Tuning a minibinder against an IF-2 domain protein

The target is a translation initiation factor IF-2 N-terminal domain-containing protein from Burkholderiaceae.

Target sequence: MKNPTVKHFASELDMSPQVLLDLLKSARVVKQSFEDRVSDADKVRLHAYLLSKHTSTKAVSTRKLTPERPCQHKLPLSFP

Starting minibinder: MKEIYELIEKYKEEVKKSEDVSSAIIRLAFKFKKEVEKSSKEELEEIIDVVEDILEEEEDEDVKELLIIFLNILEDLLS

Every structure and outcome here comes from computation, and none has been confirmed by experiment.

The first mutant is I68→L, in binder helix 4, where the isoleucine rests against target L51. This small swap is worth a look, because it is predicted to impair binding relative to the starting design, which remains the reference. Leucine only grazes L51, the binder shifts, and its N72 loses a hydrogen bond to the backbone of target L50. The two side chains are the same size, so shape probably matters here.

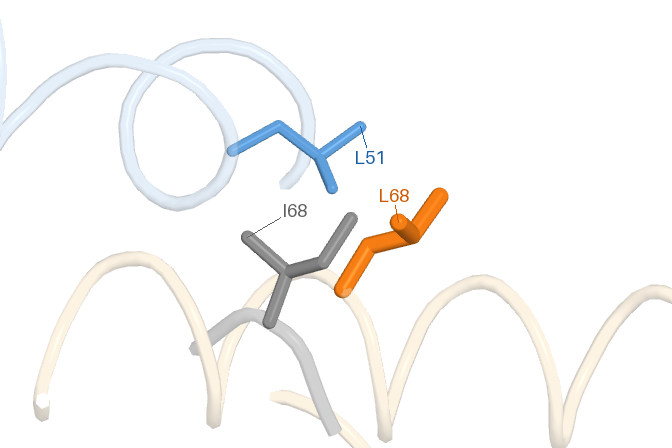
Binder swap I68→L beside target L51, with the old side chain gray, the new one orange and target residues blue. Dashes in these pictures mark polar contacts in a single prediction; only those that persist from model to model count as bonds in the text.

Next comes Y11→G/E65→D. Binder Y11 has no stable contact with the target, while E65 lies against target H47 and L51 and hydrogen-bonds to the histidine. It would seem that the pair leaves predicted affinity higher, and it becomes the reference. Aspartate keeps the same contacts, and binder S22 gains a hydrogen bond to H47. The shorter acid may hold that histidine in a better position, though its effect can't be separated from the glycine's.

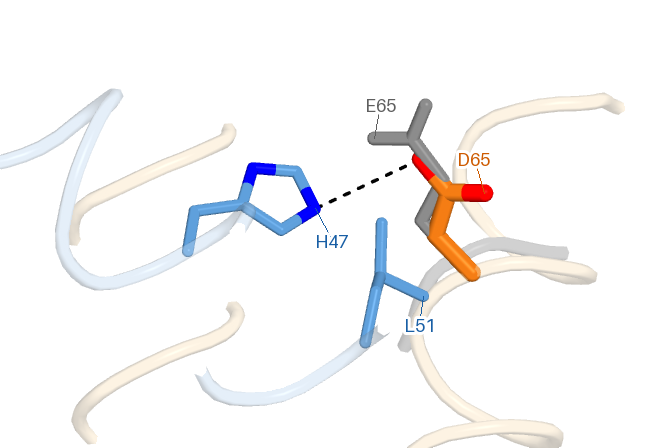
Binder swap E65→D with target H47 and L51.

N72→S replaces a binder asparagine that hydrogen-bonds to the target backbone at L50 and L51, and both touches and bonds to target H54. The swap has essentially no effect on modelled binding, so the reference stands. Serine still touches H54 but makes none of those bonds, which suggests they add little here, perhaps because water can satisfy the same groups.

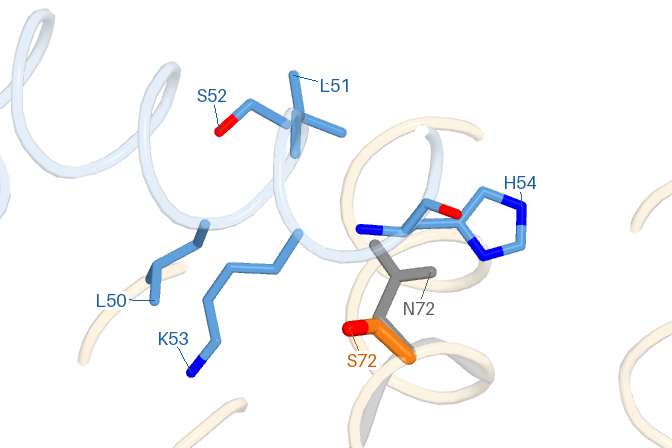
Binder swap N72→S with target residues L50 through H54.

M1→S/S23→T changes the binder's first residue, which has no lasting target contact, and a helix 2 serine that hydrogen-bonds to target K43. This variant's affinity is estimated to be higher than the reference's, and both swaps carry forward. Threonine keeps the bond, and position 1 still finds no partner. The contacts don't explain the gain.

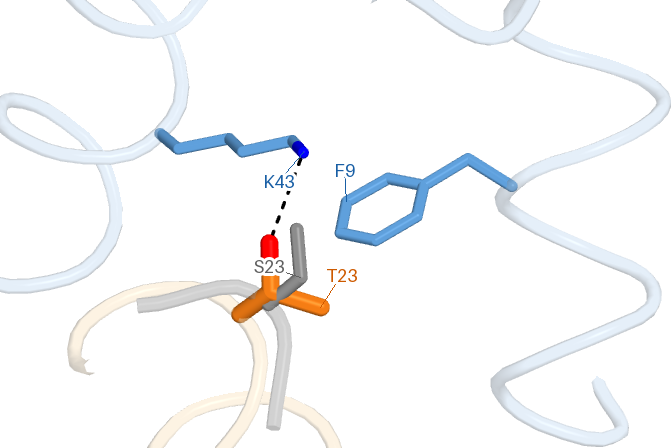
Binder swap S23→T with target F9 and K43.

In S22→Q/I26→V/K34→Q/E75→L, binder S22 starts out touching target K43 and bonding to H47, and binder I26 nestles among target F9, L13, K43 and L46. Binder K34 holds target D14 by a salt bridge and a backbone hydrogen bond, while binder E75 brushes target S56. The combination merits attention because it is predicted to impair binding severely, and it is dropped.

In the shifted complex, the glutamine at 22 meets target V44 and H47, the valine keeps only L13 and L46, and the leucine reaches target R63. The link to D14 is gone, and binder F30 comes away from target L23 and L50. Thinner hydrophobic packing and the lost charge pair could both contribute.

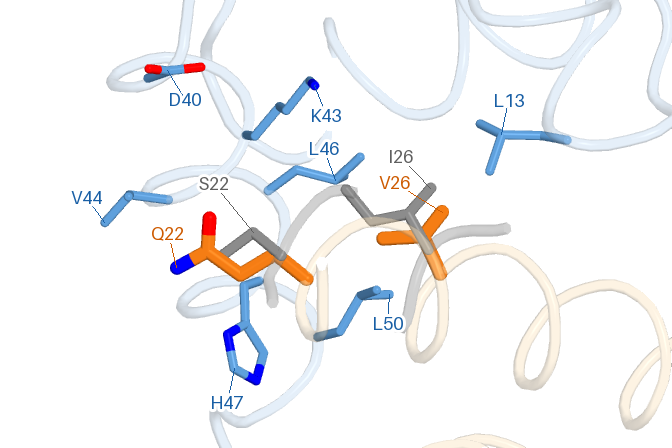
Binder swaps I26→V and S22→Q with target L13, K43, V44, L46 and H47.

I26→T alters only the binder isoleucine that sits among target F9, L13, K43 and L46. It would seem to leave computed affinity far lower, so isoleucine stays. Threonine holds L13 and L46 and picks up target L50, but loses F9 and K43 as the binder moves. A new hydrogen bond from binder D76 to target H54 doesn't make up for it. A smaller side chain bearing a hydroxyl is probably a poor match for this greasy patch.

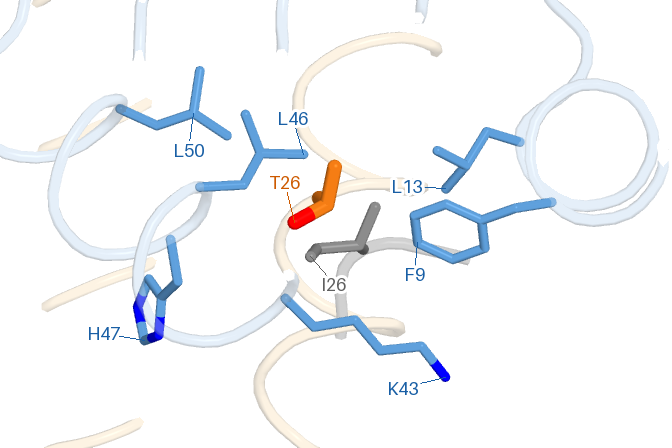
Binder swap I26→T with target F9, L13, K43, L46 and L50.

D76→L replaces an acid in binder helix 4 that has no consistent partner in the reference. The swap weakens predicted binding and is set aside. Leucine finds L77 and F79 near the target's C-terminus, and the complex rearranges: binder S22 loses target K43 and H47, and binder I26 trades target F9 for L50. The new hydrophobic contact may pull the binder out of a better seat.

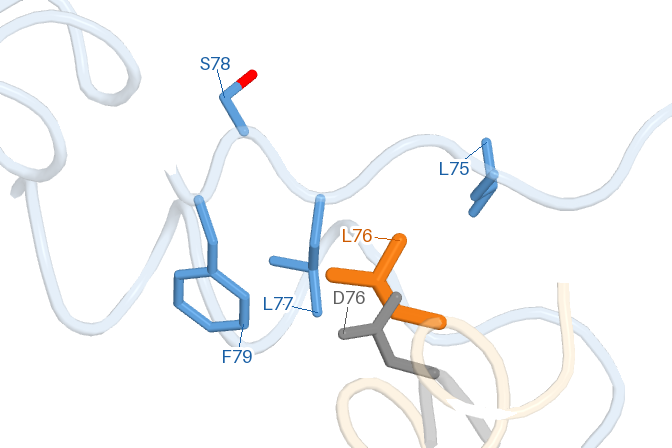
Binder swap D76→L with target L75, L77, S78 and F79.

D20→Q/N72→Q changes a binder loop aspartate that forms a salt bridge with target K43, and the asparagine that bonds to the target backbone at L50, L51 and H54. The variant's affinity is estimated to be close to that of the reference, which is retained. Binder Q20 only skims target K2 and D40, while Q72 keeps the bond to L51 and leans on L51 and H54. With a shift in position, binder S22 gains packing against target V44 and H47, and binder K34 against target D14, which may offset the lost polar contacts.

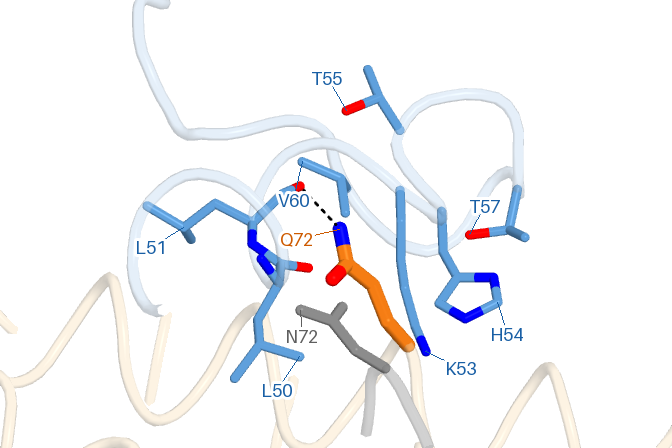
Binder swap N72→Q with target L50, L51, K53 and H54.

I26→Q/I69→Y replaces two binder isoleucines, the first set among target F9, L13, K43 and L46, the second against target L50 and L51. The pair is instructive because it greatly impairs modelled binding, and neither swap is kept. The binder can no longer be placed reliably, so there are no new contacts to read. A polar amide and a bulky ring could each disrupt a close hydrophobic fit.

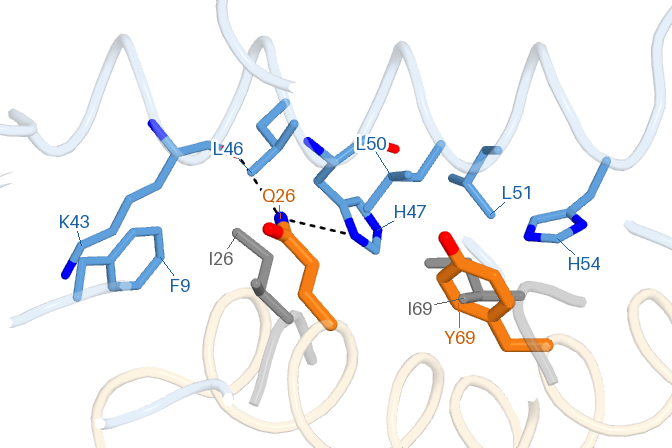
Binder swaps I26→Q and I69→Y with target F9, K43, L46, L50 and L51.

R27→F/K34→R/D65→K/I69→L spans both contacting helices. Binder R27 touches target L13, K34 pairs with target D14, D65 bonds to target H47 and touches L51, and I69 covers target L50 and L51. It would seem that these swaps leave predicted affinity much lower, and the reference holds.

The phenylalanine lies on target E12 and L13, and the leucine keeps the isoleucine's partners. The arginine bonds to the backbone of L13 and D14 without a salt bridge, and the lysine packs against H47 alone. The binder shifts, and although its D49 now pairs with target K64, its S22 loses the bond to H47 and its I68 and N72 lose their holds on L51. Disruption around H47 and L51 is a plausible cause, but no single swap can be blamed.

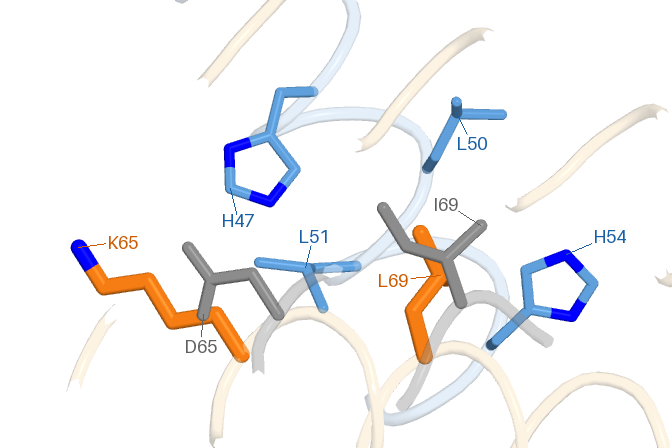
Binder swaps I69→L and D65→K with target H47, L50, L51 and H54.

D20→S/L55→Y changes the binder's salt-bridge partner for target K43, plus a helix 3 leucine with no regular target contact. The pair has no appreciable effect on computed binding and isn't adopted. Neither new residue engages the target steadily, while binder S22 gains packing against target H47. Once again the salt bridge looks dispensable.

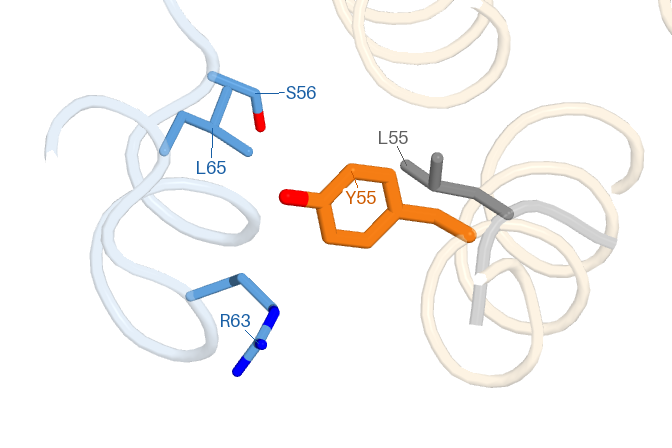
Binder swap L55→Y with target S56, R63 and L65.

I69→A/D76→I replaces the binder isoleucine covering target L50 and L51, along with the unpartnered aspartate further along helix 4. This variant's affinity is estimated to be far below the reference's, and it is discarded. No dependable arrangement of the complex emerges. Alanine is probably too small to cover the two leucines, though a hydrophobic residue at 76 has already proved unfavorable in an earlier prediction.

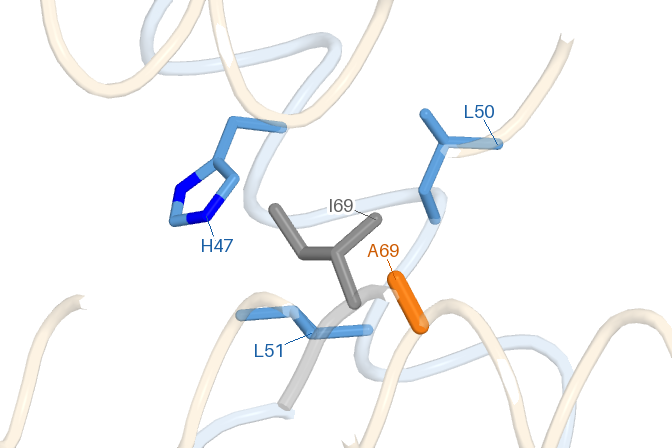
Binder swap I69→A with target H47, L50 and L51.

In Y5→R/K10→E/S22→T/E45→L, only binder S22 has steady partners, touching target K43 and bonding to H47. The mutant deserves a look because it hardly moves predicted binding, and nothing carries forward. Threonine rests against both target residues, and the other new side chains stay uninvolved. The binder moves, and neither its T22 nor its D65 hydrogen-bonds to H47, hinting that packing against this ring can stand in for bonding to it.

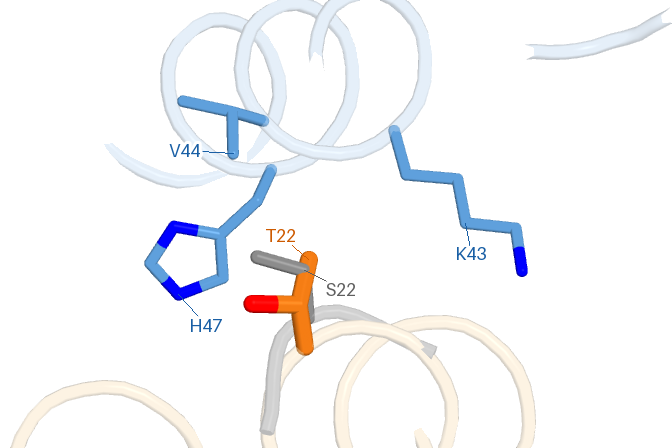
Binder swap S22→T with target K43, V44 and H47.

S22→H changes that same binder serine, with its contact to target K43 and bond to H47, on its own. It would seem to leave modelled affinity higher, making this the new reference. Histidine preserves the bond and lies against target K43, V44 and H47. The likely advantage is a ring that covers more surface while still offering a hydrogen-bonding group.

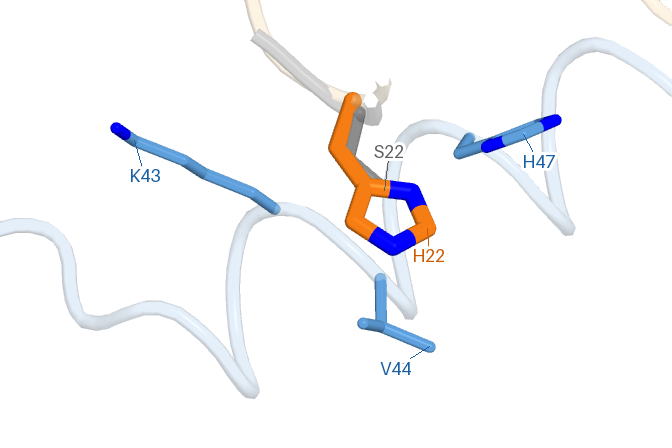
Binder swap S22→H with target K43, V44 and H47.

In I25→T/F30→I/S39→M/E56→R, binder I25 begins against target H47, and binder F30 against target M15, L23 and L50. The other two positions have no regular partners. The set improves predicted binding, and all four swaps join the reference. Threonine still meets H47, the new isoleucine settles on target L13 and M15, and positions 39 and 56 remain uninvolved. Binder H22 and D65 both lose their bonds to H47. Isoleucine may fit beside L13 more comfortably than a ring does, but the contacts give no clear explanation.

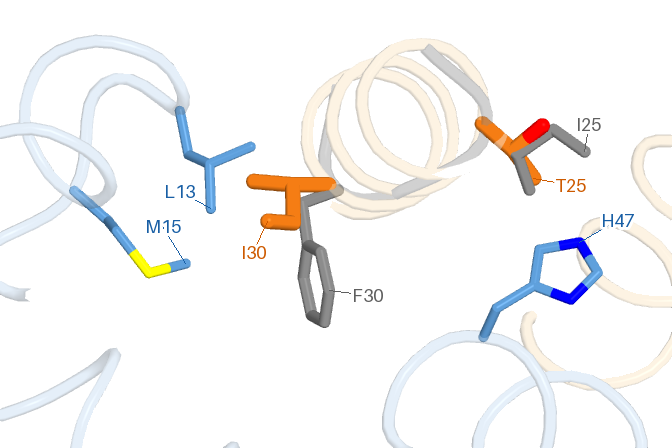
Binder swaps F30→I and I25→T with target L13, M15 and H47, the old binder overlaid on the new pose.

I26→V/N72→S shortens the binder isoleucine that now touches target L13, K43 and L46, and the asparagine bonded to the target backbone at L50 and L51. Affinity is estimated to be much lower than for the reference, which stays. Valine loses K43, and serine gives up both bonds and rests on target H54, as binder I68 and L71 now do too. Since N72→S alone was neutral in an earlier reference, the valine is the likelier cause.

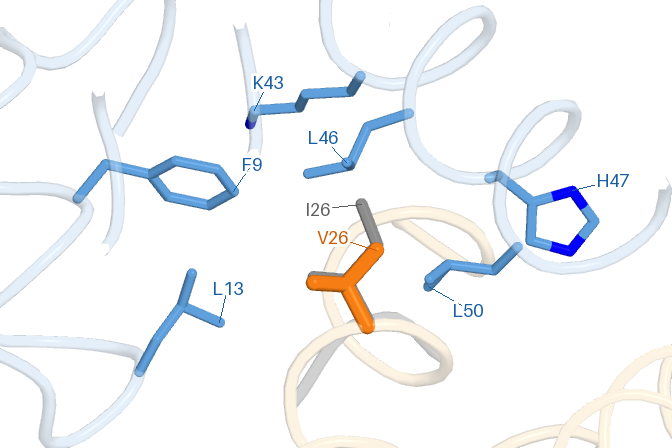
Binder swap I26→V with target F9, L13, K43 and L46.

E52→K reverses a charge on binder helix 3, at a position with no lasting target contact. It is informative because it leaves computed binding about where it was, and the reference is unchanged. The binder shifts, but lysine finds no stable partner either, so this charge probably matters little to the interface.

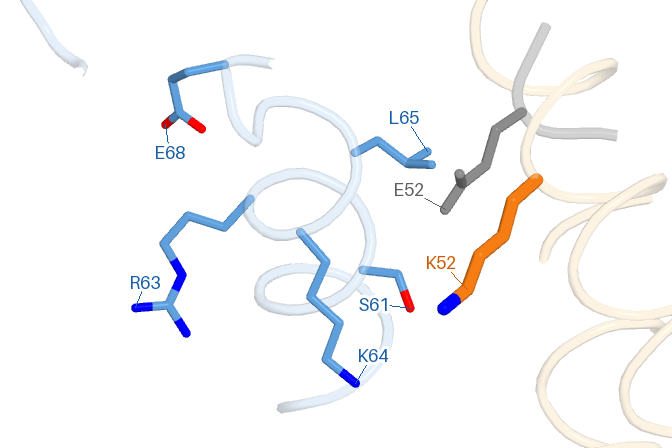
Binder swap E52→K with target R63, K64 and E68.

I26→V/I68→V trims one carbon from each of two binder isoleucines, the first against target L13, K43 and L46, the second against target L51. It would seem that the pair leaves predicted affinity lower, and it isn't kept. In the shifted complex, binder V68 still reaches L51, while V26 exchanges K43 for target L50. The repeated loss of K43 suggests valine is too short to fill this site.

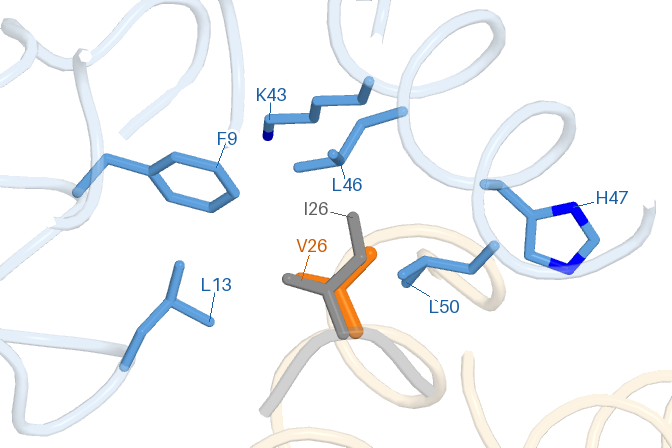
Binder swap I26→V with target L13, K43, L46 and L50.

In R27→A/I48→M/I68→V/N72→V, binder R27 touches target L13, binder I68 touches target L51, and binder N72 bonds to the target backbone at L50 and L51. Binder I48 has no consistent partner. The combination weakens modelled binding and is left behind. As the binder moves, alanine scarcely reaches L13, V68 keeps L51, and V72 leans on target K53 without the bonds, while methionine stays uninvolved. Several small losses may add up.

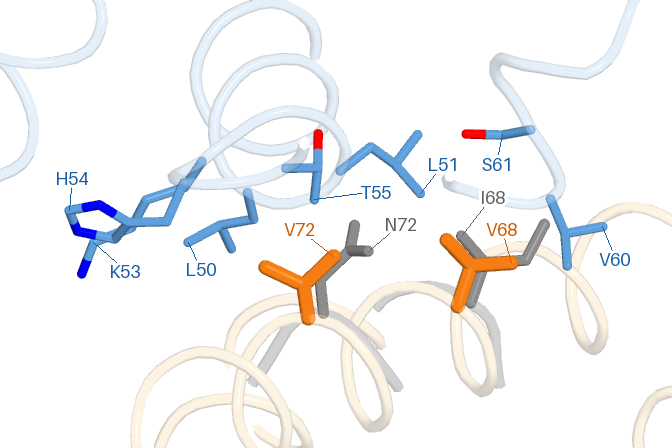
Binder swaps N72→V and I68→V with target L50, L51 and K53.

The best design overall is the reference that emerged from I25→T/F30→I/S39→M/E56→R, which also carries M1→S, Y11→G, S22→H, S23→T and E65→D. Its interface is modelled with confidence, and it is predicted to bind far better than the starting design.

Final minibinder: SKEIYELIEKGKEEVKKSEDVHTATIRLAIKFKKEVEKMSKEELEEIIDVVEDILREEEDEDVKDLLIIFLNILEDLLS

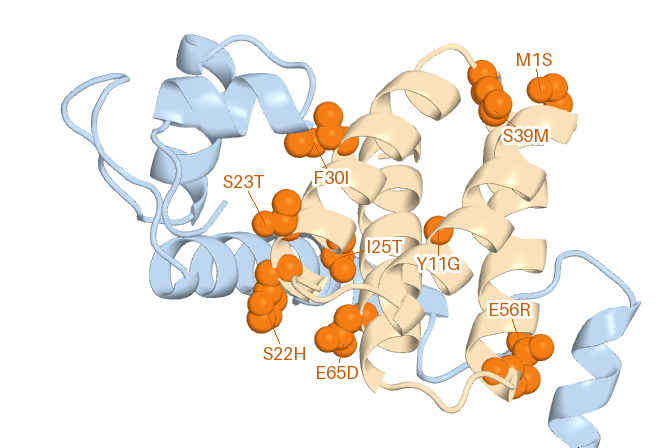
The whole final complex, with the target pale blue, the binder pale orange and side chains that differ from the start shown as orange spheres.

For this target, the predictions favor well-fitted aliphatic side chains on binder helices 2 and 4. The clearest case is isoleucine at 26, against target L13, K43 and L46, since every mutant that replaces it fares worse. Isoleucines at 68 and 69 cover target L51 and L50, although 69 is only ever changed alongside other positions. Another at 30 meets target L13 and M15.

Around that core, the predictions favor histidine at binder 22, spread across target K43, V44 and H47. Threonines at 23 and 25 and aspartate at 65 also belong to improved designs, but share the credit with other swaps. The best design keeps lysine at 34 paired with target D14, and aspartate at 76 bonded to target H54. The salt bridge from binder 20 looks optional, and position 72 can tolerate other polar residues.

The changes to avoid are smaller or polar side chains at binder 26, leucine at 68, large changes of size at 69, and hydrophobic residues at 76. A new contact at the edge is not expected to make up for loosening the hydrophobic center.